# Fitting a nanobody to an HNS binding protein

The site on this HNS binding protein, from an unclassified Studiervirinae virus, poses a problem of mixed chemistry. Its helices display greasy side chains right beside acidic and basic ones, with loops at the edges. A binder has to cover the nonpolar surface while leaving nearby charges with water or a suitable partner. All structures and binding outcomes here come from prediction, and none has been measured.

The target sequence, which may be one domain of the protein: MSHPKHMTHKFNVSFDLKTVVPLEGAEAALQKIVAHHKENVENKVPVTKQTVFAGLVAEAYETKGIEAAVVELMRFNLREMLKDELSSLFHNTEIKTMSPVTIKVVRD

The starting nanobody: EVQLVESGGGLVQAGGSLRLSCVASGIMIEGQMLAWYRQPPGNERDWVATIYNDLTKYADSVKGRFTVSRDNAKNTLYLQMNSLEPEDTATYYCWDFDTKIWGQGTLVTVSS

The predicted pose of the binder on its target:
Amino acid sequence: MSHPKHMTHKFNVSFDLKTVVPLEGAEAALQKIVAHHKENVENKVPVTKQTVFAGLVAEAYETKGIEAAVVELMRFNLREMLKDELSSLFHNTEIKTMSPVTIKVVRD
Amino acid sequence: EVQLVESGGGLVQAGGSLRLSCVASGIMIEGQMLAWYRQPPGNERDWVATIYNDLTKYADSVKGRFTVSRDNAKNTLYLQMNSLEPEDTATYYCWDFDTKIWGQGTLVTVSS
């Protein structure tokens, strides 16, 4: 007679955040991203997650405007920051895997 | 466990159109940074297009002819290819920048 040695479950965890972004600082950060993207293209820098993201933000700024670019910049930064903070959950716990962090824009 | 499976490749005449699909399993594609790459015969894999949330970006060689999109409900990434040229002949792969997972590829052959 065989019994399982452990139980396995999956959980979904979600929560809301509210951010306030000063417009002047956001515009300055976007201008730096656009400049770095132009430099990356000129120097034929290899396609990586970071260089692709810079290109995506630069194009959003030029075609969709500052708000769209800021939203995507914030989603990416939050996603990466949370991945870093959550990485410690694997130490000495029953947590074995974690899906990539998903950030959704929530409308009021 | 996590898998990406491409389909929709085939033989098409120059000027024609084709839509590729990449079905994901074991992971939700919503919020992922996903891409299409292609490998022409005897060459390295080249980046074609990327989609992240509502943002897209294309290689210059395909801009205006190819459209990347996704259907989160079907967990599927798409590549619509229009005005195909013989130079588009390649094996097309989907790629997830976040999980670093490749699909197995689908062959597209464009005849003149």

Numbering runs sequentially along each chain, not by an antibody scheme. Each step applies one or more swaps to the baseline, the best design so far.

## Step 1: I27S

I27S leaves computed binding about level. This CDR1 position only grazes the target's P100, whether it holds isoleucine or the smaller, polar serine, so there seems to be little to lose. The starting design remains the baseline.

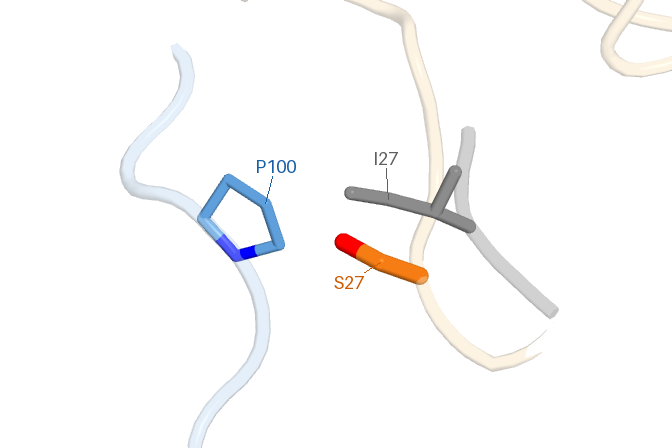
I27S beside target P100, with the old side chain in gray, the new one in orange and target residues in blue. These views use one predicted model apiece and draw its polar contacts as dashes; a bond that most other predictions lack is treated as absent in the text.

## Step 2: L55V

With L55V in CDR2, computed binding goes down. The binder's leucine rests against target L56, A60 and E72, whereas the valine variant cannot be placed with confidence. Valine is shorter and branches next to the backbone, so it may fail to reach that surface. Leucine stays.

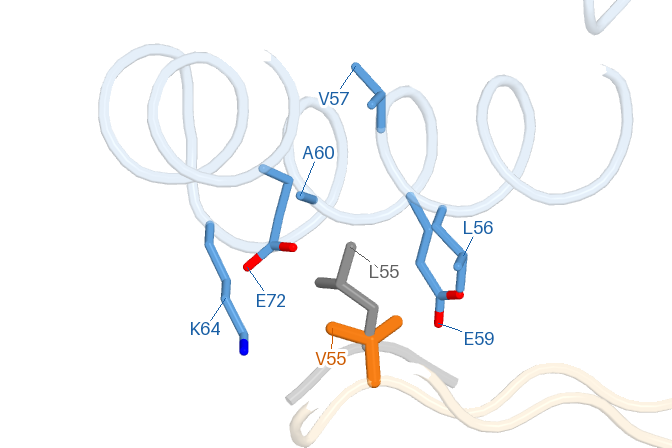
L55V among target L56, A60, K64 and E72.

## Step 3: D54G + T56L + D98P

Together, D54G + T56L + D98P are expected to reduce affinity sharply, and no reliable pose emerges. In the baseline, binder D54 makes a backbone hydrogen bond with target K64, binder T56 skims target L56 and E59, and binder D98 in CDR3 forms salt bridges with target K49 and R79. Losing those bridges could be costly, as could the backbone effects of glycine and proline, but the causes cannot be separated. All three swaps are dropped.

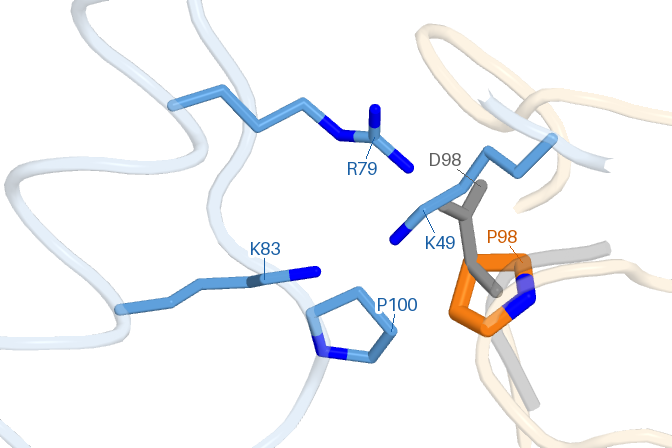
D98P laid onto the earlier design's pose, near target K49 and R79.

## Step 4: L55Y

Computed binding goes up with L55Y. Where leucine met target L56, A60 and E72, the tyrosine lies along target V52, G55, L56 and E59. Glycine leaves an open spot on a helix, which plausibly suits a flat ring. Binder M33 and Y52 also gain contact with target V52, although the hydrogen bonds from binder N53 to target E72 and from binder D54 to target K64 disappear. This variant becomes the baseline.

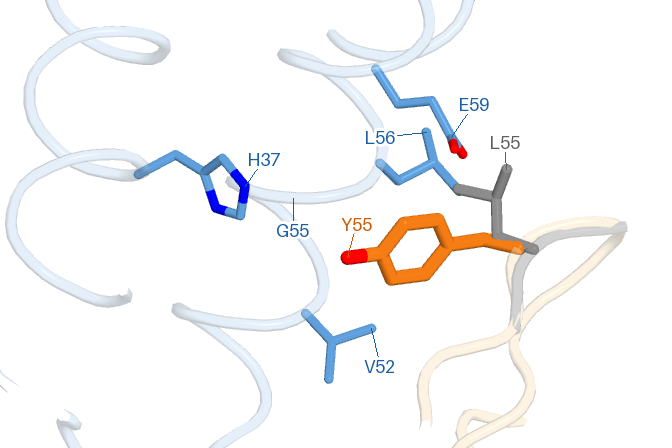
L55Y with target V52, G55, L56 and E59, the old binder laid onto the new pose.

## Step 5: Y52H + Y55N + K57L

The CDR2 combination Y52H + Y55N + K57L is expected to enhance affinity, and the pose shifts. Binder Y52 lay against target V52, L56, F76 and R79; the histidine instead hydrogen-bonds to target E72. Binder N55 leaves the tyrosine's patch and hydrogen-bonds to target K64 and E72, while binder N53 regains its bond to E72. Binder K57 had no stable contact, but leucine there settles on target H37, G55 and L56.

The loop appears to divide its work, with polar groups facing the charges and leucine covering part of the patch that tyrosine vacated. No one swap can be credited from this step, and all three enter the baseline.

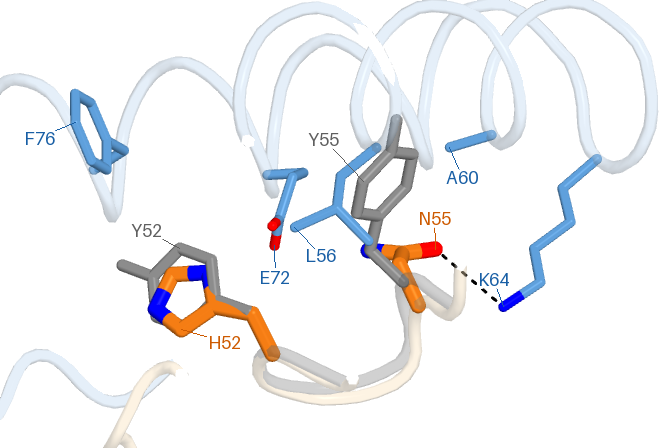
Y55N and Y52H near target K64, E72 and F76, the old binder laid onto the new pose.

## Step 6: I27G + N55R + T99N

Computed binding goes down steeply with I27G + N55R + T99N. Binder R55 forms a salt bridge with target E72, but gives up asparagine's hydrogen bond to target K64 and brings positive charge close to target R75. Binder positions 27 and 99 lose their faint touch on target P100, and binder M33 slips off target F53 and L56. Repulsion may contribute, though the swaps are not tested separately. The baseline stands.

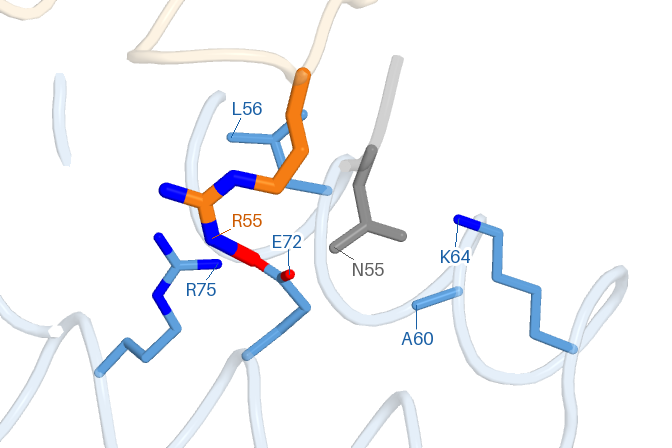
N55R amid target K64, E72 and R75.

## Step 7: G31A

G31A makes no real difference to computed binding. The binder's glycine in CDR1 brushes target R79, and alanine makes a backbone hydrogen bond to it. That bond and an extra methyl group apparently add too little to matter, so the swap is not kept.

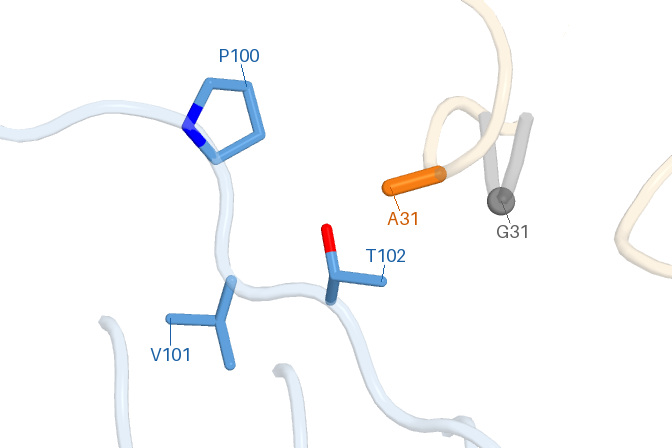
G31A near target P100, V101 and T102.

## Step 8: F97L

F97L is expected to reduce affinity greatly. The binder's phenylalanine in CDR3 lies across target T48, K49 and V52, while leucine hardly reaches K49 and V52. Binder W47, in the framework, also loses its contact with target V52. Leucine is nonpolar too, but seems to lack the breadth of the ring, which is retained.

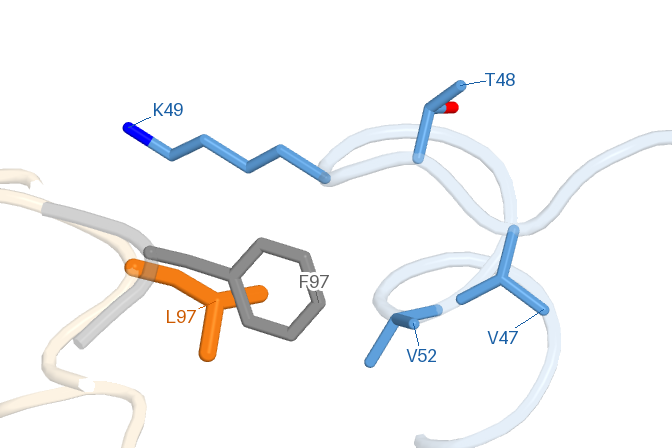
F97L facing target T48, K49 and V52.

## Step 9: K100E

Computed binding holds steady with K100E. Neither lysine nor glutamate at this CDR3 position makes a lasting contact with the target, which probably explains why reversing the charge is tolerated. The baseline is unchanged.

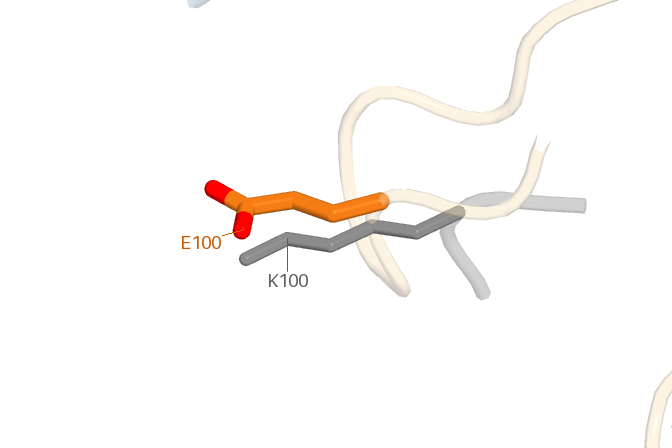
K100E, with no target residue close enough to be drawn.

## Step 10: D98K

With D98K, computed binding goes down a long way and the pose becomes uncertain. The binder's aspartate pairs with target K49 and R79, despite the like charge of target E80 nearby. Lysine would put a positive charge between two positive neighbors, likely turning attraction into repulsion. Aspartate stays.

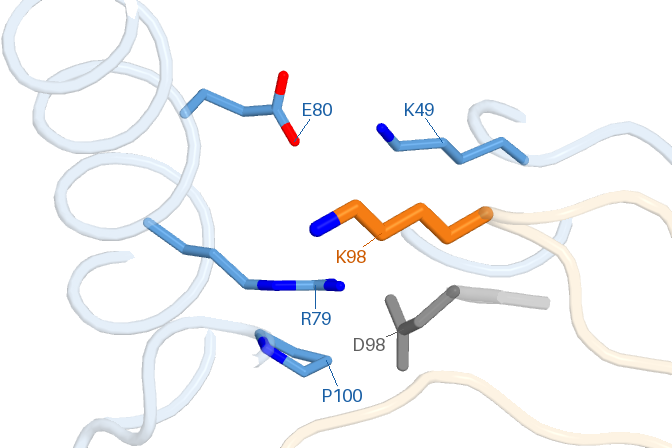
D98K near target K49, R79 and E80.

## Step 11: F97V

F97V sends computed binding far down, and the model finds no convincing placement for the variant. Valine is smaller still than leucine and presumably cannot span target T48, K49 and V52 as the binder's ring does. The swap is discarded.

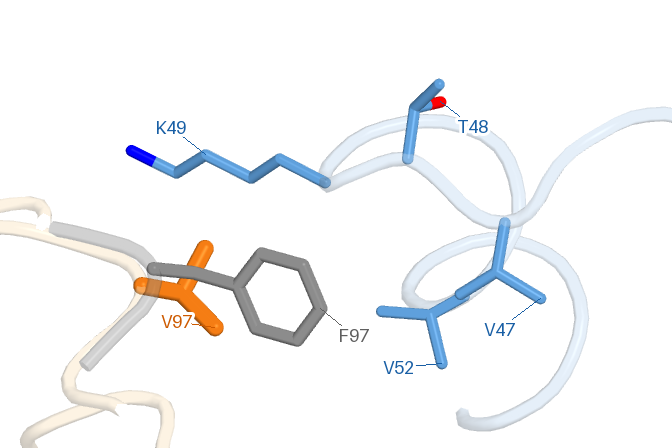
F97V laid onto the earlier design's pose, with target T48, K49 and V52.

## Step 12: D98M

D98M is expected to reduce affinity, though less severely than D98K. The binder's methionine still leans on target K49 and R79, but cannot form salt bridges. Read together, the swaps suggest an order at this position: negative is best, neutral is poorer and positive is poorest. The baseline keeps D98.

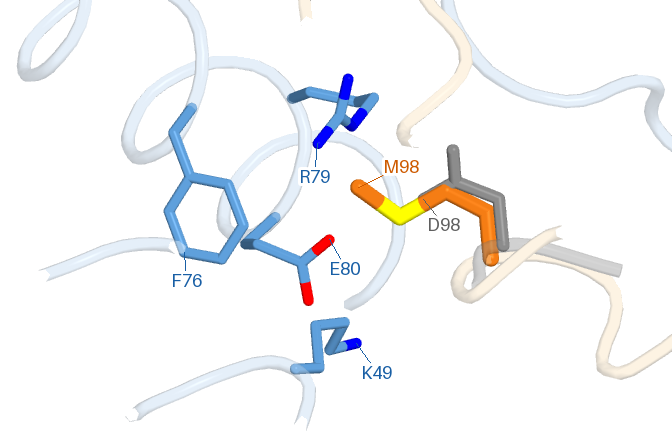
D98M with target K49, F76, R79 and E80.

## Step 13: M33L + N55L + L57Y

Computed binding goes down for M33L + N55L + L57Y. In CDR1, binder M33 touches target F53, L56 and F76, while its replacement meets K49 and V52 instead. Binder L55 contacts target A60, K64 and E72 without asparagine's hydrogen bonds. Binder Y57 keeps leucine's partners and adds target V52. Lost polar bonds or lost contact with the target's phenylalanines could each explain the decline, and none of these swaps is carried forward.

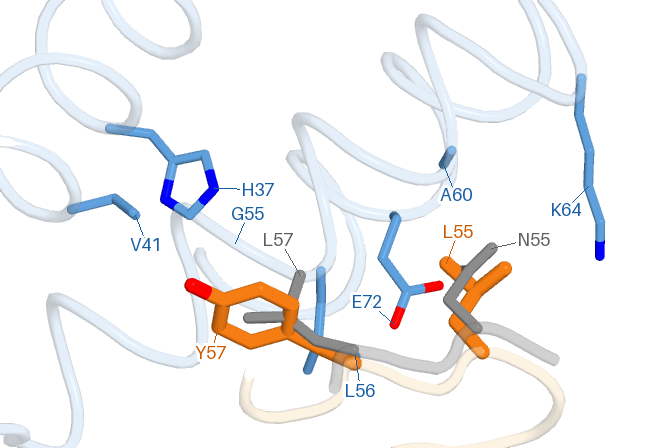
L57Y and N55L with target H37, G55, L56, K64 and E72.

## Step 14: T50N

A large reduction in affinity is expected from T50N in CDR2. Both threonine and asparagine touch target V52, but neighboring binder W47 loses its contact with that valine. A polar amide may suit this greasy spot less well than threonine's methyl group, although the contacts hardly account for so large a drop. Threonine remains.

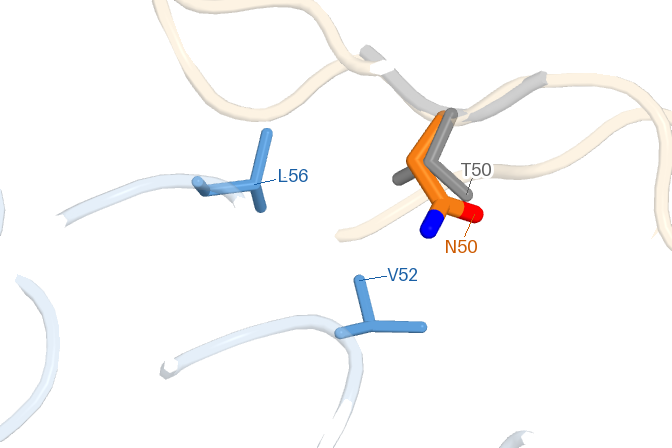
T50N beside target V52 and L56.

## Step 15: F97I

Under F97I, computed binding again goes down heavily, with no trustworthy pose. Leucine, valine and isoleucine have now all fallen well short of the binder's phenylalanine. The surface formed by target T48, K49 and V52 appears to need a large, flat partner, and hydrophobicity alone does not supply that. F97 is kept.

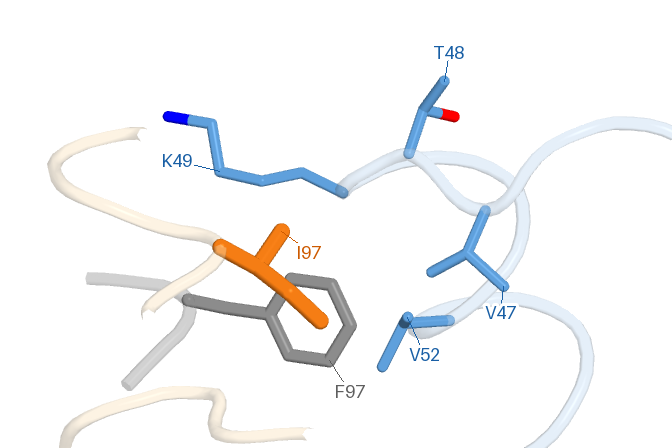
F97I next to target T48, K49 and V52.

## Step 16: G31Q

G31Q is expected to enhance affinity. Where glycine only brushed target R79, the binder's glutamine makes a backbone hydrogen bond to it, rests on target T102 and I103, and hydrogen-bonds to the backbone of I103. Alanine made the R79 bond without benefit, so the gain probably comes from the longer side chain reaching the target's loop. Binder D54 also gains a salt bridge with target R75, while binder Q32 leaves target P100. The baseline now includes Q31.

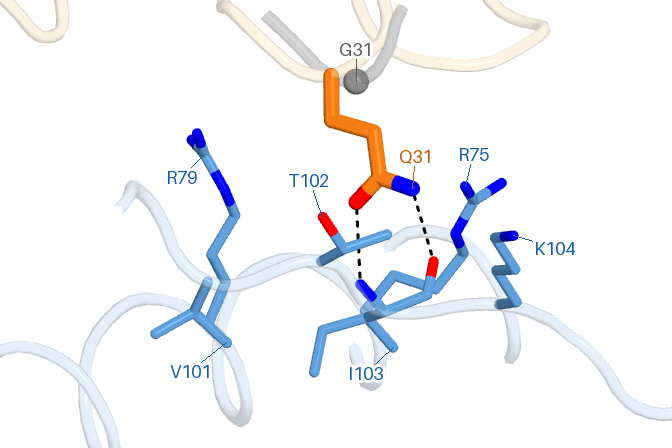
G31Q with target R79, T102 and I103.

## Step 17: H52Y

Restoring tyrosine with H52Y makes computed binding go down. The binder's histidine touches target L56, E72 and F76 and hydrogen-bonds to E72; tyrosine lies against F76 and R79 and lacks that bond. Binder Q31 also trades its bond to the backbone of target I103 for one to T102. This lone swap shows that histidine is favored in the present loop, plausibly because its compact ring can pair with the glutamate. Histidine stays.

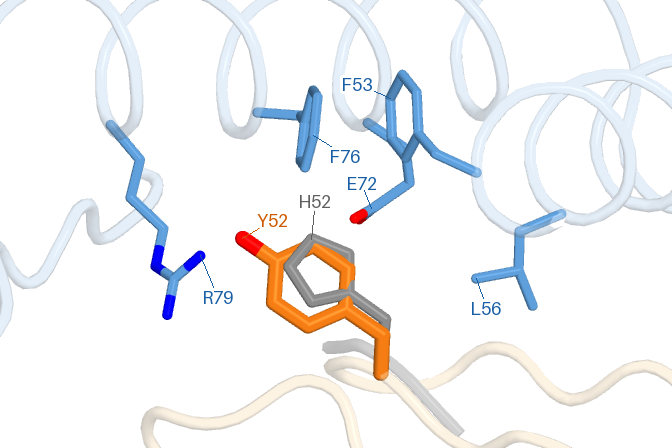
H52Y among target L56, E72, F76 and R79.

## Step 18: L57F

L57F is expected to reduce affinity by a wide margin. The binder's leucine fits against target G55, L56 and E59, whereas the phenylalanine variant has no dependable pose. A rigid ring may be harder to accommodate, but tyrosine did find a place here in step 13, so bulk alone is an incomplete explanation. Leucine is retained.

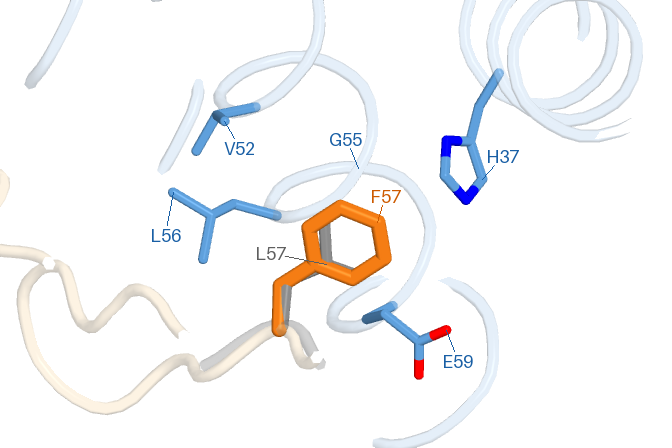
L57F near target G55, L56 and E59.

## The resulting design

The best design is the baseline from step 16, which differs from the start by G31Q + Y52H + L55N + K57L. Its computed binding is far above that of the starting nanobody, and its interface is predicted with moderate confidence.

Its sequence: EVQLVESGGGLVQAGGSLRLSCVASGIMIEQQMLAWYRQPPGNERDWVATIHNDNTLYADSVKGRFTVSRDNAKNTLYLQMNSLEPEDTATYYCWDFDTKIWGQGTLVTVSS

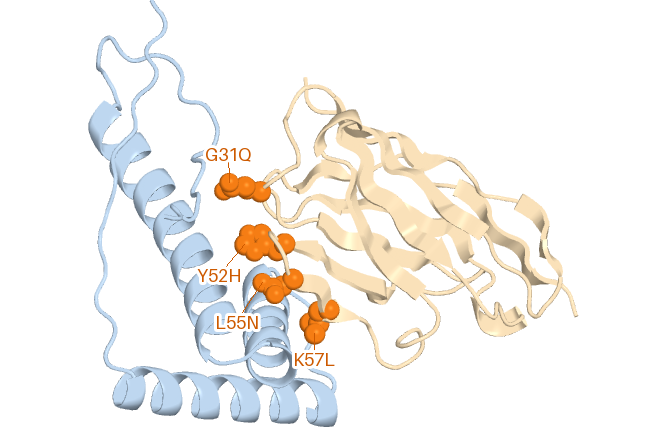
The final complex, with the target in pale blue, the binder in pale orange and the side chains that differ from the start as orange spheres.

## What this target wants from a binder

The predictions favor close-fitting cover for the target's nonpolar surface. Binder F97 supplies an aromatic ring over target T48, K49 and V52, and binder T50 and W47 also meet V52. Binder L57 covers target G55 and L56. Binder M33 reaches target F53, L56 and F76, though it is never swapped alone.

Around that core, the predictions favor matched polar partners: an acid at binder position 98 for target K49 and R79, histidine at 52 for target E72, and glutamine at 31 for the target's loop at T102 and I103. Binder N53, D54 and N55 complete the network with target K64, E72 and R75. The best residue at binder position 55 may depend on its neighbors, since tyrosine helps in the starting loop and asparagine serves alongside H52 and L57.

The swaps to avoid, by these predictions, are aliphatic replacements for binder F97, loss or reversal of the charge at 98, asparagine at 50, phenylalanine at 57, valine at 55 and a return to tyrosine at 52. Binder positions 27 and 100 tolerate the single swaps tried, without any computed gain.